# Substitutions in a nanobody against the Arabidopsis AP-4 sigma subunit

A binder to this site on the AP-4 complex subunit sigma of Arabidopsis thaliana faced a mixed chemical problem. Leucine, valine and aromatic side chains offered nonpolar surface to bury, but they lay among charged and polar groups, which are costly to take out of water without a partner.

Target sequence: MGIRFILMVNKQGQTRLAQYYEWLTLEERRALEGEIVRKCLARNDQQCSFVEHRNYKIVYRRYASLFFMVGVDDDENELAILEFIHLLVETMDKHFGNVCELDIMFHLEKAHFMLEEMVMNGCIVETSKANILSPIQLMDKAH

Starting nanobody: EVQLVESGGGLVQPGGSLTLSCAASGFTFSSYPMAWYRQAPGKKRELVAGIFNTRPPEYMDSVKGRFTISRDNAKNSVYLQMNSLRAEDTAVYYCAAERGLFKPYGDEYDYWGQGTLVTVSS

Backbone model:
Amino acid sequence: MGIRFILMVNKQGQTRLAQYYEWLTLEERRALEGEIVRKCLARNDQQCSFVEHRNYKIVYRRYASLFFMVGVDDDENELAILEFIHLLVETMDKHFGNVCELDIMFHLEKAHFMLEEMVMNGCIVETSKANILSPIQLMDKAH
Amino acid sequence: EVQLVESGGGLVQPGGSLTLSCAASGFTFSSYPMAWYRQAPGKKRELVAGIFNTRPPEYMDSVKGRFTISRDNAKNSVYLQMNSLRAEDTAVYYCAAERGLFKPYGDEYDYWGQGTLVTVSS
Repeated sequence: MGIRFILMVNKQGQTRLAQYYEWLTLEERRALEGEIVRKCLARNDQQCSFVEHRNYKIVYRRYASLFFMVGVDDDENELAILEFIHLLVETMDKHFGNVCELDIMFHLEKAHFMLEEMVMNGCIVETSKANILSPIQLMDKAH
Repeated sequence: EVQLVESGGGLVQPGGSLTLSCAASGFTFSSYPMAWYRQAPGKKRELVAGIFNTRPPEYMDSVKGRFTISRDNAKNSVYLQMNSLRAEDTAVYYCAAERGLFKPYGDEYDYWGQGTLVTVSS
């Protein structure tokens, strides 16, 4: 059970953030990302947000210019992953206010930090926006 | 129709300055974050600077202290003041507009200009 990787990809297919919870070589990551991105971006809005690729289920959601794609093993609940993606975007929006792709690109370290609070070893371990953001807010106050 | 038109590019000596302009039309300019990107020959397009409505502008490390982004909502325009130019700043510069990310069933286009060439050479 668990999340294997998380991708944030723009509509041009450029990966903005990638977090892996299993070991892959750089070449393997590039190949996997290329295949998944092509597959997900080719789908229209009427198709469901689930796609199978190799041994992964890919759960994805689009928020304006960005696609959030989460690779999970066969045992994971796809609806829980859709809710996780939405929670991540809501958490970013709470922090940045009217969050856009630029906020993420300028502050990739904060996006990674949020994911590290939410997910440990592929398991969702924190779902409180306040708890996710508390360490970041402390760091911002310290300048 | 949505249009972003960049201007102000040209040939400039190292250490020189240039001001890029981007005129916007066909959308509610004041509600959009605006950005400058650049693409050097053989390289990927990269973010340079961004400007928001109520937050301070942000810059990538490669241009901090040398470039200044600004906007004039009355003229629907965004500007990039480039100082202390270097050879590595040579690129086609693109103006872009983006909408907020928090719209669950995404429908927004990133609006892009056609670009303006900046060449830094002696």

Every structure here was computed, and every effect came from scoring a predicted interface, with nothing measured. Each candidate was compared with the best design up to that point, called the parent sequence. Residues are numbered sequentially along each chain, without an antibody numbering scheme.

## E98Q + E108D

E98Q + E108D, both in CDR3, gave a slight predicted gain. Binder Glu98 had rested against target Leu102, close to the like charge of target Glu101, and glutamine kept that packing without the charge. Binder Glu108 had no steady partner, while the aspartate just reached target Arg62. Reduced repulsion may have helped in this setting, but the two effects were not separated. Both substitutions entered the parent sequence.

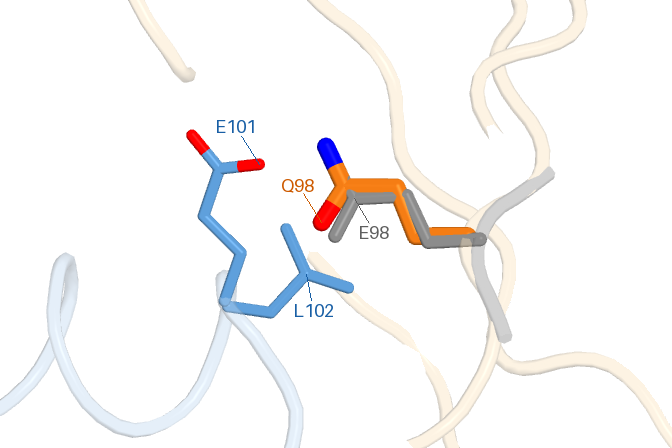
Binder E98Q is shown with the old side chain in gray, the new one in orange, and target Glu101 and Leu102 in blue. Only one of the repeated predictions is pictured each time, with dashes for its possible hydrogen bonds; the text goes by what most predictions agree on, which may be fewer bonds.

## M34F + E58Y

M34F + E58Y was predicted to be severely damaging and was dropped. In CDR1, Met34 had only grazed target Leu102. In CDR2, Glu58 had lain against target Phe106 and hydrogen-bonded to target His107. The candidate could not be placed reliably on the target, so no new contacts showed whether either bulky ring was responsible.

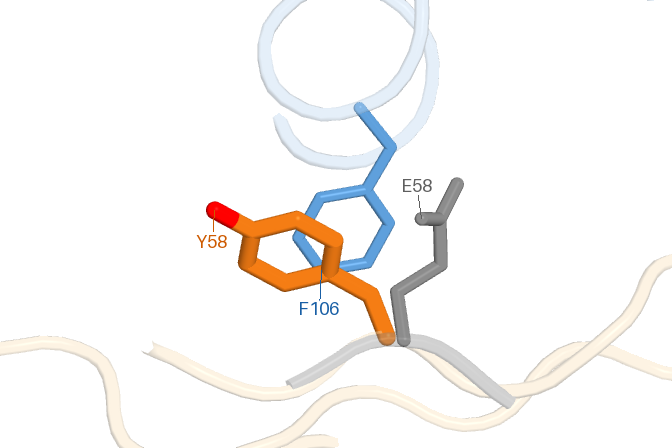
Binder E58Y is shown near target Phe106, with the old binder overlaid on the new pose.

## R55Q + D110H

R55Q + D110H was predicted to be tolerated, with no clear change, and the parent sequence stayed. Arg55 in CDR2 had formed a salt bridge with target Asp103 and a hydrogen bond to the backbone of target Phe96. Glutamine instead packed against target Phe96 and His107 and hydrogen-bonded to target Lys110. In CDR3, His110 removed a negative charge near target Glu101 but found no lasting partner.

Binder Ser31 and Asn53 gained hydrogen bonds, while binder Glu58 lost its bond to target His107. The rearranged contacts appeared roughly to balance.

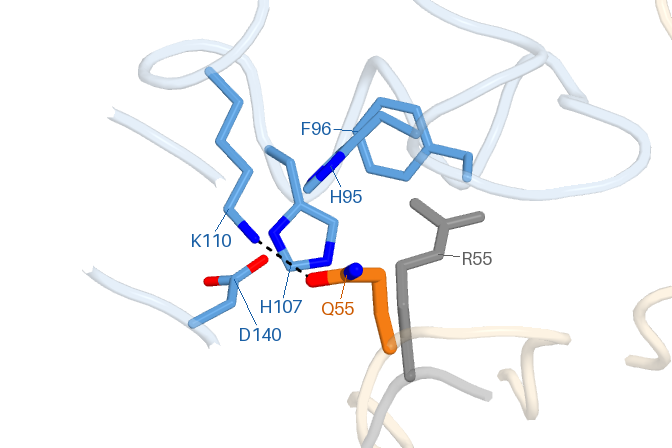
Binder R55Q is shown with target Phe96, His107 and Lys110, the old binder overlaid on the new pose.

## P33N + E58Y

P33N + E58Y produced a large predicted loss and was discarded. Pro33 in CDR1 had packed against target Cys100, and binder Glu58 had engaged target Phe106 and His107. The new arrangement was too uncertain to interpret. Tyr58 had now appeared in two large losses, which made it a suspect, although each time it had a companion substitution.

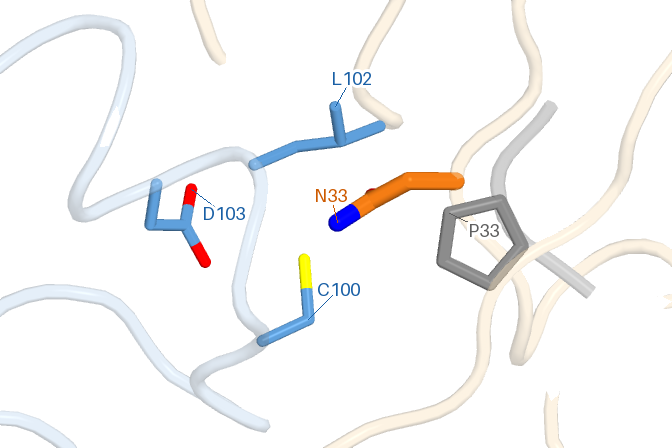
Binder P33N is shown beside target Cys100, Leu102 and Asp103.

## G50I + F52L

The CDR2 pair G50I + F52L was predicted to destabilize the complex greatly, leaving the parent sequence in place. Binder Gly50 had lightly touched target Phe106, and binder Phe52 had covered target Leu102. Glycine often occupies places with no room for a branched side chain, so crowding was plausible, but there was no dependable model of the complex in which to check it.

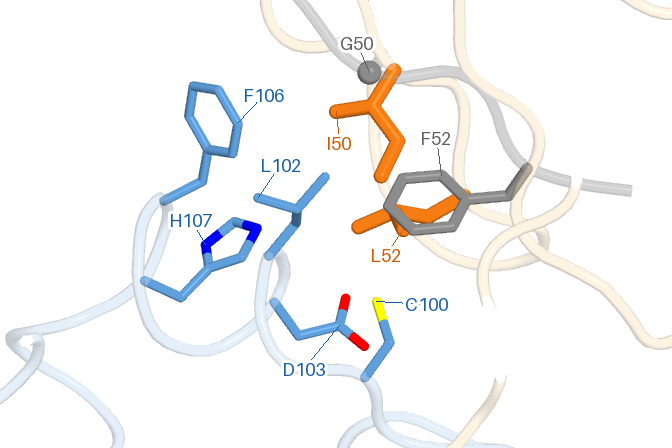
Binder G50I and F52L are shown among target residues including Leu102, Asp103 and Phe106.

## A35M + F102R

A35M + F102R was far inferior by the score and was not kept. Ala35 in CDR1 had sat against target Leu102. Phe102 in CDR3 had spread across target Tyr63 and the helix bearing His86, Val89, Glu90 and Asp93. Methionine might have overfilled a small space, or arginine might have been costly to bury despite the nearby acids. With no trustworthy placement of the binder, both explanations remained guesses.

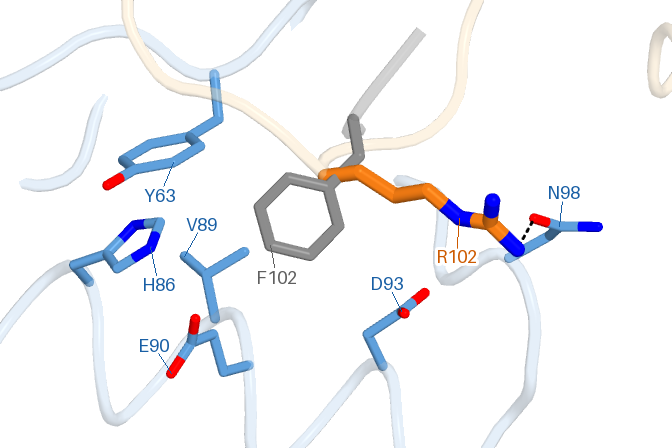
Binder F102R is shown with target Tyr63, His86, Val89, Glu90, Asp93 and Asn98.

## E58S + G100M

E58S + G100M was predicted to weaken binding and was set aside. Binder Ser58 still met target Phe106 but lacked glutamate's hydrogen bond to target His107. In CDR3, Gly100 had skimmed target Ala64, Val99 and Cys100, whereas methionine leaned on target Asn98, which also gained a hydrogen bond from binder Lys103. Binder Asp108 gained a backbone hydrogen bond with target Arg62 but approached the like charge of target Asp45. That repulsion, the missing histidine bond or the loss of glycine's flexibility could have outweighed the additions.

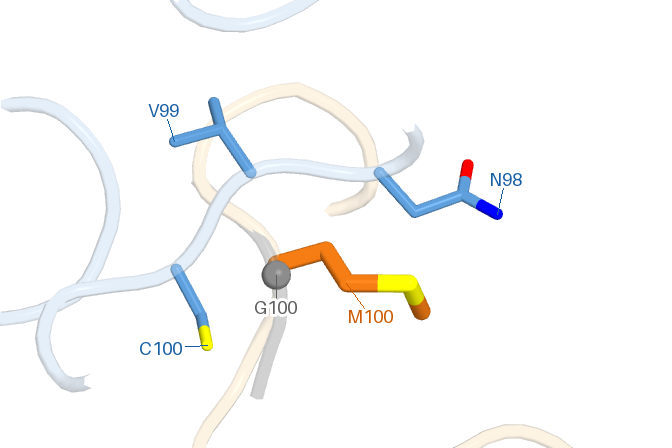
Binder G100M is shown beside target Asn98, Val99 and Cys100.

## E58Y + G100E

For E58Y + G100E the predicted loss was large, and the parent sequence stood. Binder Tyr58 packed against target Phe106 and His107 and hydrogen-bonded to target Asp103 and His107, while binder Glu100 reached target Asn98. Binder Met60 lost its packing on target Phe106, but overall the contacts did not explain the result. A richer set of contacts need not mean a better design.

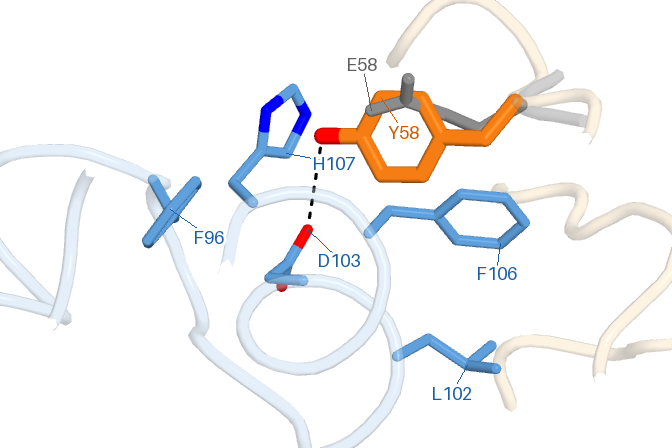
Binder E58Y is shown among target residues including Asp103, Phe106 and His107.

## F52R + F102Q

F52R + F102Q came out about level by the score and was not carried forward. Binder Arg52 exchanged packing on target Leu102 for a salt bridge with target Asp103 and a hydrogen bond to the backbone of target Asn98. Binder Gln102 replaced broad aromatic packing with a hydrogen bond to target Asp93. Well-placed polar contacts apparently compensated for the nonpolar ones, so neither ring was indispensable in this combination.

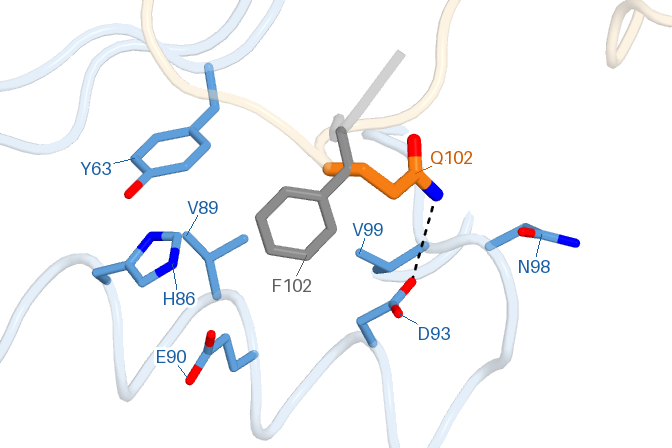
Binder F102Q is shown with target residues including Tyr63, Val89 and Asp93.

## P33A + F102L

P33A + F102L was predicted to strengthen binding and became the parent sequence. Binder Ala33 only brushed target Cys100 and Leu102, where proline had packed against the cysteine. The binder's new Leu102 retained contact with target Tyr63, Val89, Glu90 and Asp93, giving up His86. Binder Arg55 also settled against target Phe96, and binder Asp110 was no longer close to target Glu101. The smaller side chains may have let the loops seat more comfortably, though neither could be credited alone.

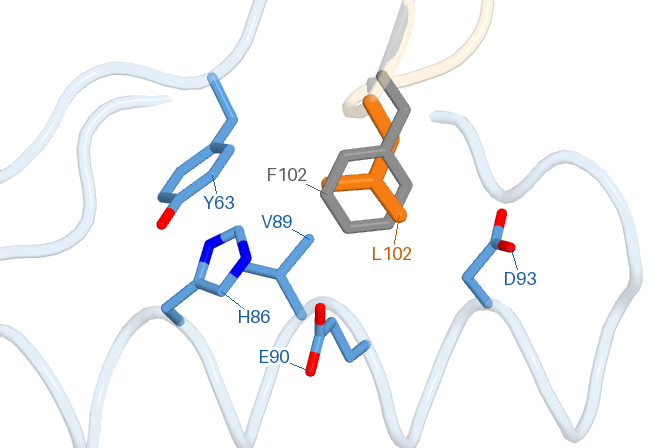
Binder F102L is shown with target Tyr63, His86, Val89, Glu90 and Asp93.

## R99L + Y105P

R99L + Y105P, both in CDR3, was predicted to be slightly advantageous, and both substitutions were retained. Binder Arg99 had made glancing contact with target Cys100, and leucine did the same with target Ala64 and Cys100. Neither tyrosine nor proline at binder position 105 touched the target consistently. The contacts offered little explanation, although proline might have restrained the loop in a useful shape.

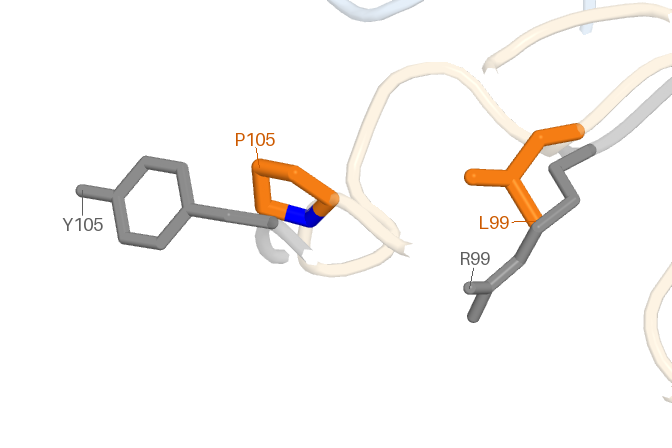
Binder R99L and Y105P are shown with no target residue near enough to draw.

## Q98E + Y109T

Q98E + Y109T left predicted binding essentially unchanged and was not adopted. Binder Glu98 kept glutamine's packing and backbone hydrogen bond with target Leu102, but restored a like charge near target Glu101. In CDR3, Tyr109 had lain across target Arg62, Ala64 and Ser65. Threonine lost the arginine contact and added a hydrogen bond to the serine's backbone. The even result suggested that neutrality at binder position 98 was at most a modest or context-dependent advantage.

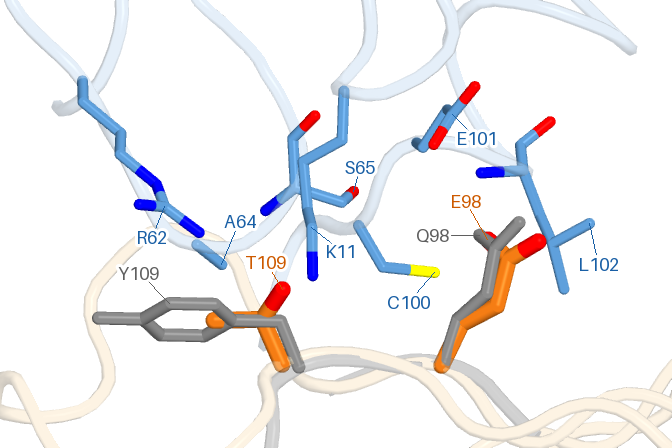
Binder Q98E and Y109T are shown with target residues including Arg62, Ser65, Glu101 and Leu102.

## L99R + K103S

L99R + K103S was predicted to be neutral, so the parent sequence remained. Binder position 99 stayed in marginal contact with target Cys100, and Ser103 in CDR3 lost lysine's faint touch on target Asn98. Binder Asp108 lost a salt bridge to target Lys11, while binder Gln98 and Tyr109 gained contacts. Both substituted positions seemed peripheral to the interface.

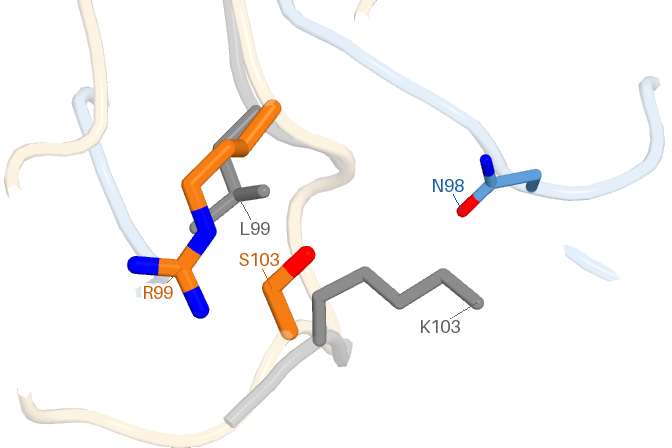
Binder L99R and K103S are shown with target Asn98.

## E58L + L99R

E58L + L99R was inferior by the score and was rejected. Binder Leu58 preserved packing on target Phe106 and His107 but could not hydrogen-bond to the histidine. Binder Arg99 made the same light contacts as leucine. Elsewhere, binder Arg55 lost its hold on target Phe96, and binder Asp108 its salt bridge to target Lys11. Because L99R had been tolerated alongside K103S, E58L was the likelier cause, suggesting that packing alone was insufficient there.

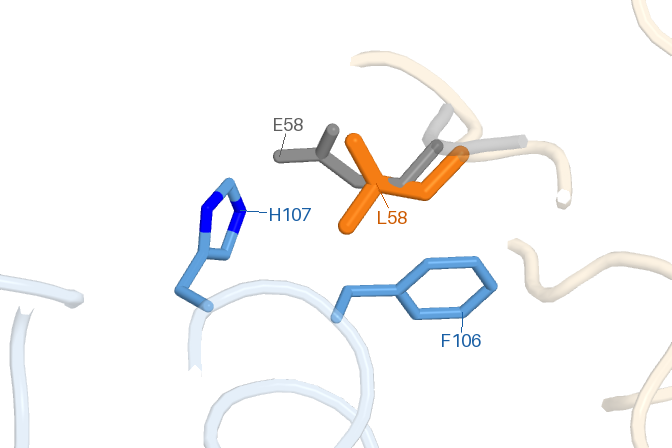
Binder E58L is shown beside target Phe106 and His107.

## L102F + K103P

L102F + K103P was predicted to destabilize the complex and was not kept. Binder Phe102 met target Val89, Glu90 and Asp93 but missed target Tyr63, which leucine had reached. Binder Pro103 lost lysine's slight contact with target Asn98, and the salt bridge from binder Asp108 to target Lys11 disappeared. The result fitted a preference for leucine, but proline could equally have distorted CDR3.

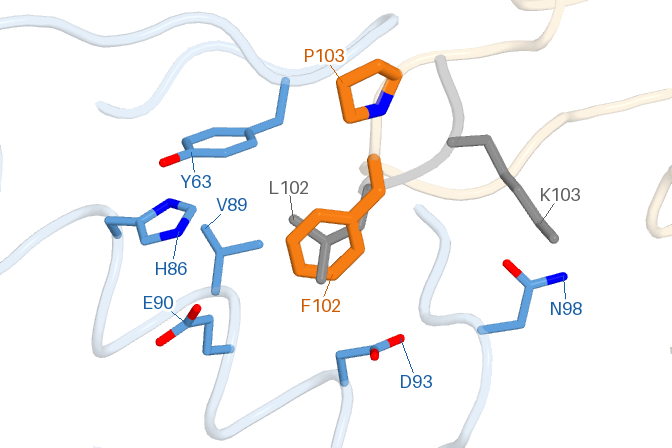
Binder L102F and K103P are shown with target residues including Tyr63, Val89, Asp93 and Asn98.

## The final design and what the target favored

The best design carried P33A + E98Q + R99L + F102L + Y105P + E108D. It was far superior to the start by the score, and its interface was predicted with confidence.

Final sequence: EVQLVESGGGLVQPGGSLTLSCAASGFTFSSYAMAWYRQAPGKKRELVAGIFNTRPPEYMDSVKGRFTISRDNAKNSVYLQMNSLRAEDTAVYYCAAQLGLLKPPGDDYDYWGQGTLVTVSS

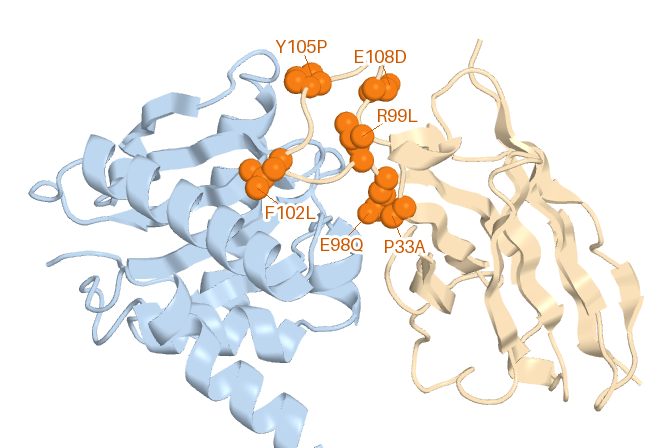
The final complex is shown with the target in pale blue, the binder in pale orange and the side chains that differ from the start as orange spheres.

The predictions favored covering two nonpolar areas. Binder Ala35, Tyr37, Leu47, Phe52 and Met60 covered the target helix carrying Leu102, Met105 and Phe106. Binder Leu101, which was never varied, nestled among target Tyr63, Leu66, Phe68, Val89, Val99 and Cys100 and made a backbone hydrogen bond with Val99. Beside it, leucine at binder position 102 did best, paired with a small alanine at 33.

Around these areas, the favored design supplied matched polar partners: binder Glu58 for target His107, Arg55 for target Asp103 and nearby backbone, and Asp108 and Asp110 for target Lys11. Neutral Gln98 lay beside target Glu101, though that preference seemed weak. Binder positions 52, 55 and 102 accepted polar alternatives in combinations that formed new hydrogen bonds.

The predictions argued most consistently against replacing binder Glu58, since every candidate with tyrosine, serine or leucine there lost ground. They also cautioned against added bulk at binder positions 34, 35, 50 and 100, and against Asn33, Leu52, Arg102 and Pro103 in the binder. Each of these warnings rested on paired substitutions, so none was established for a single residue.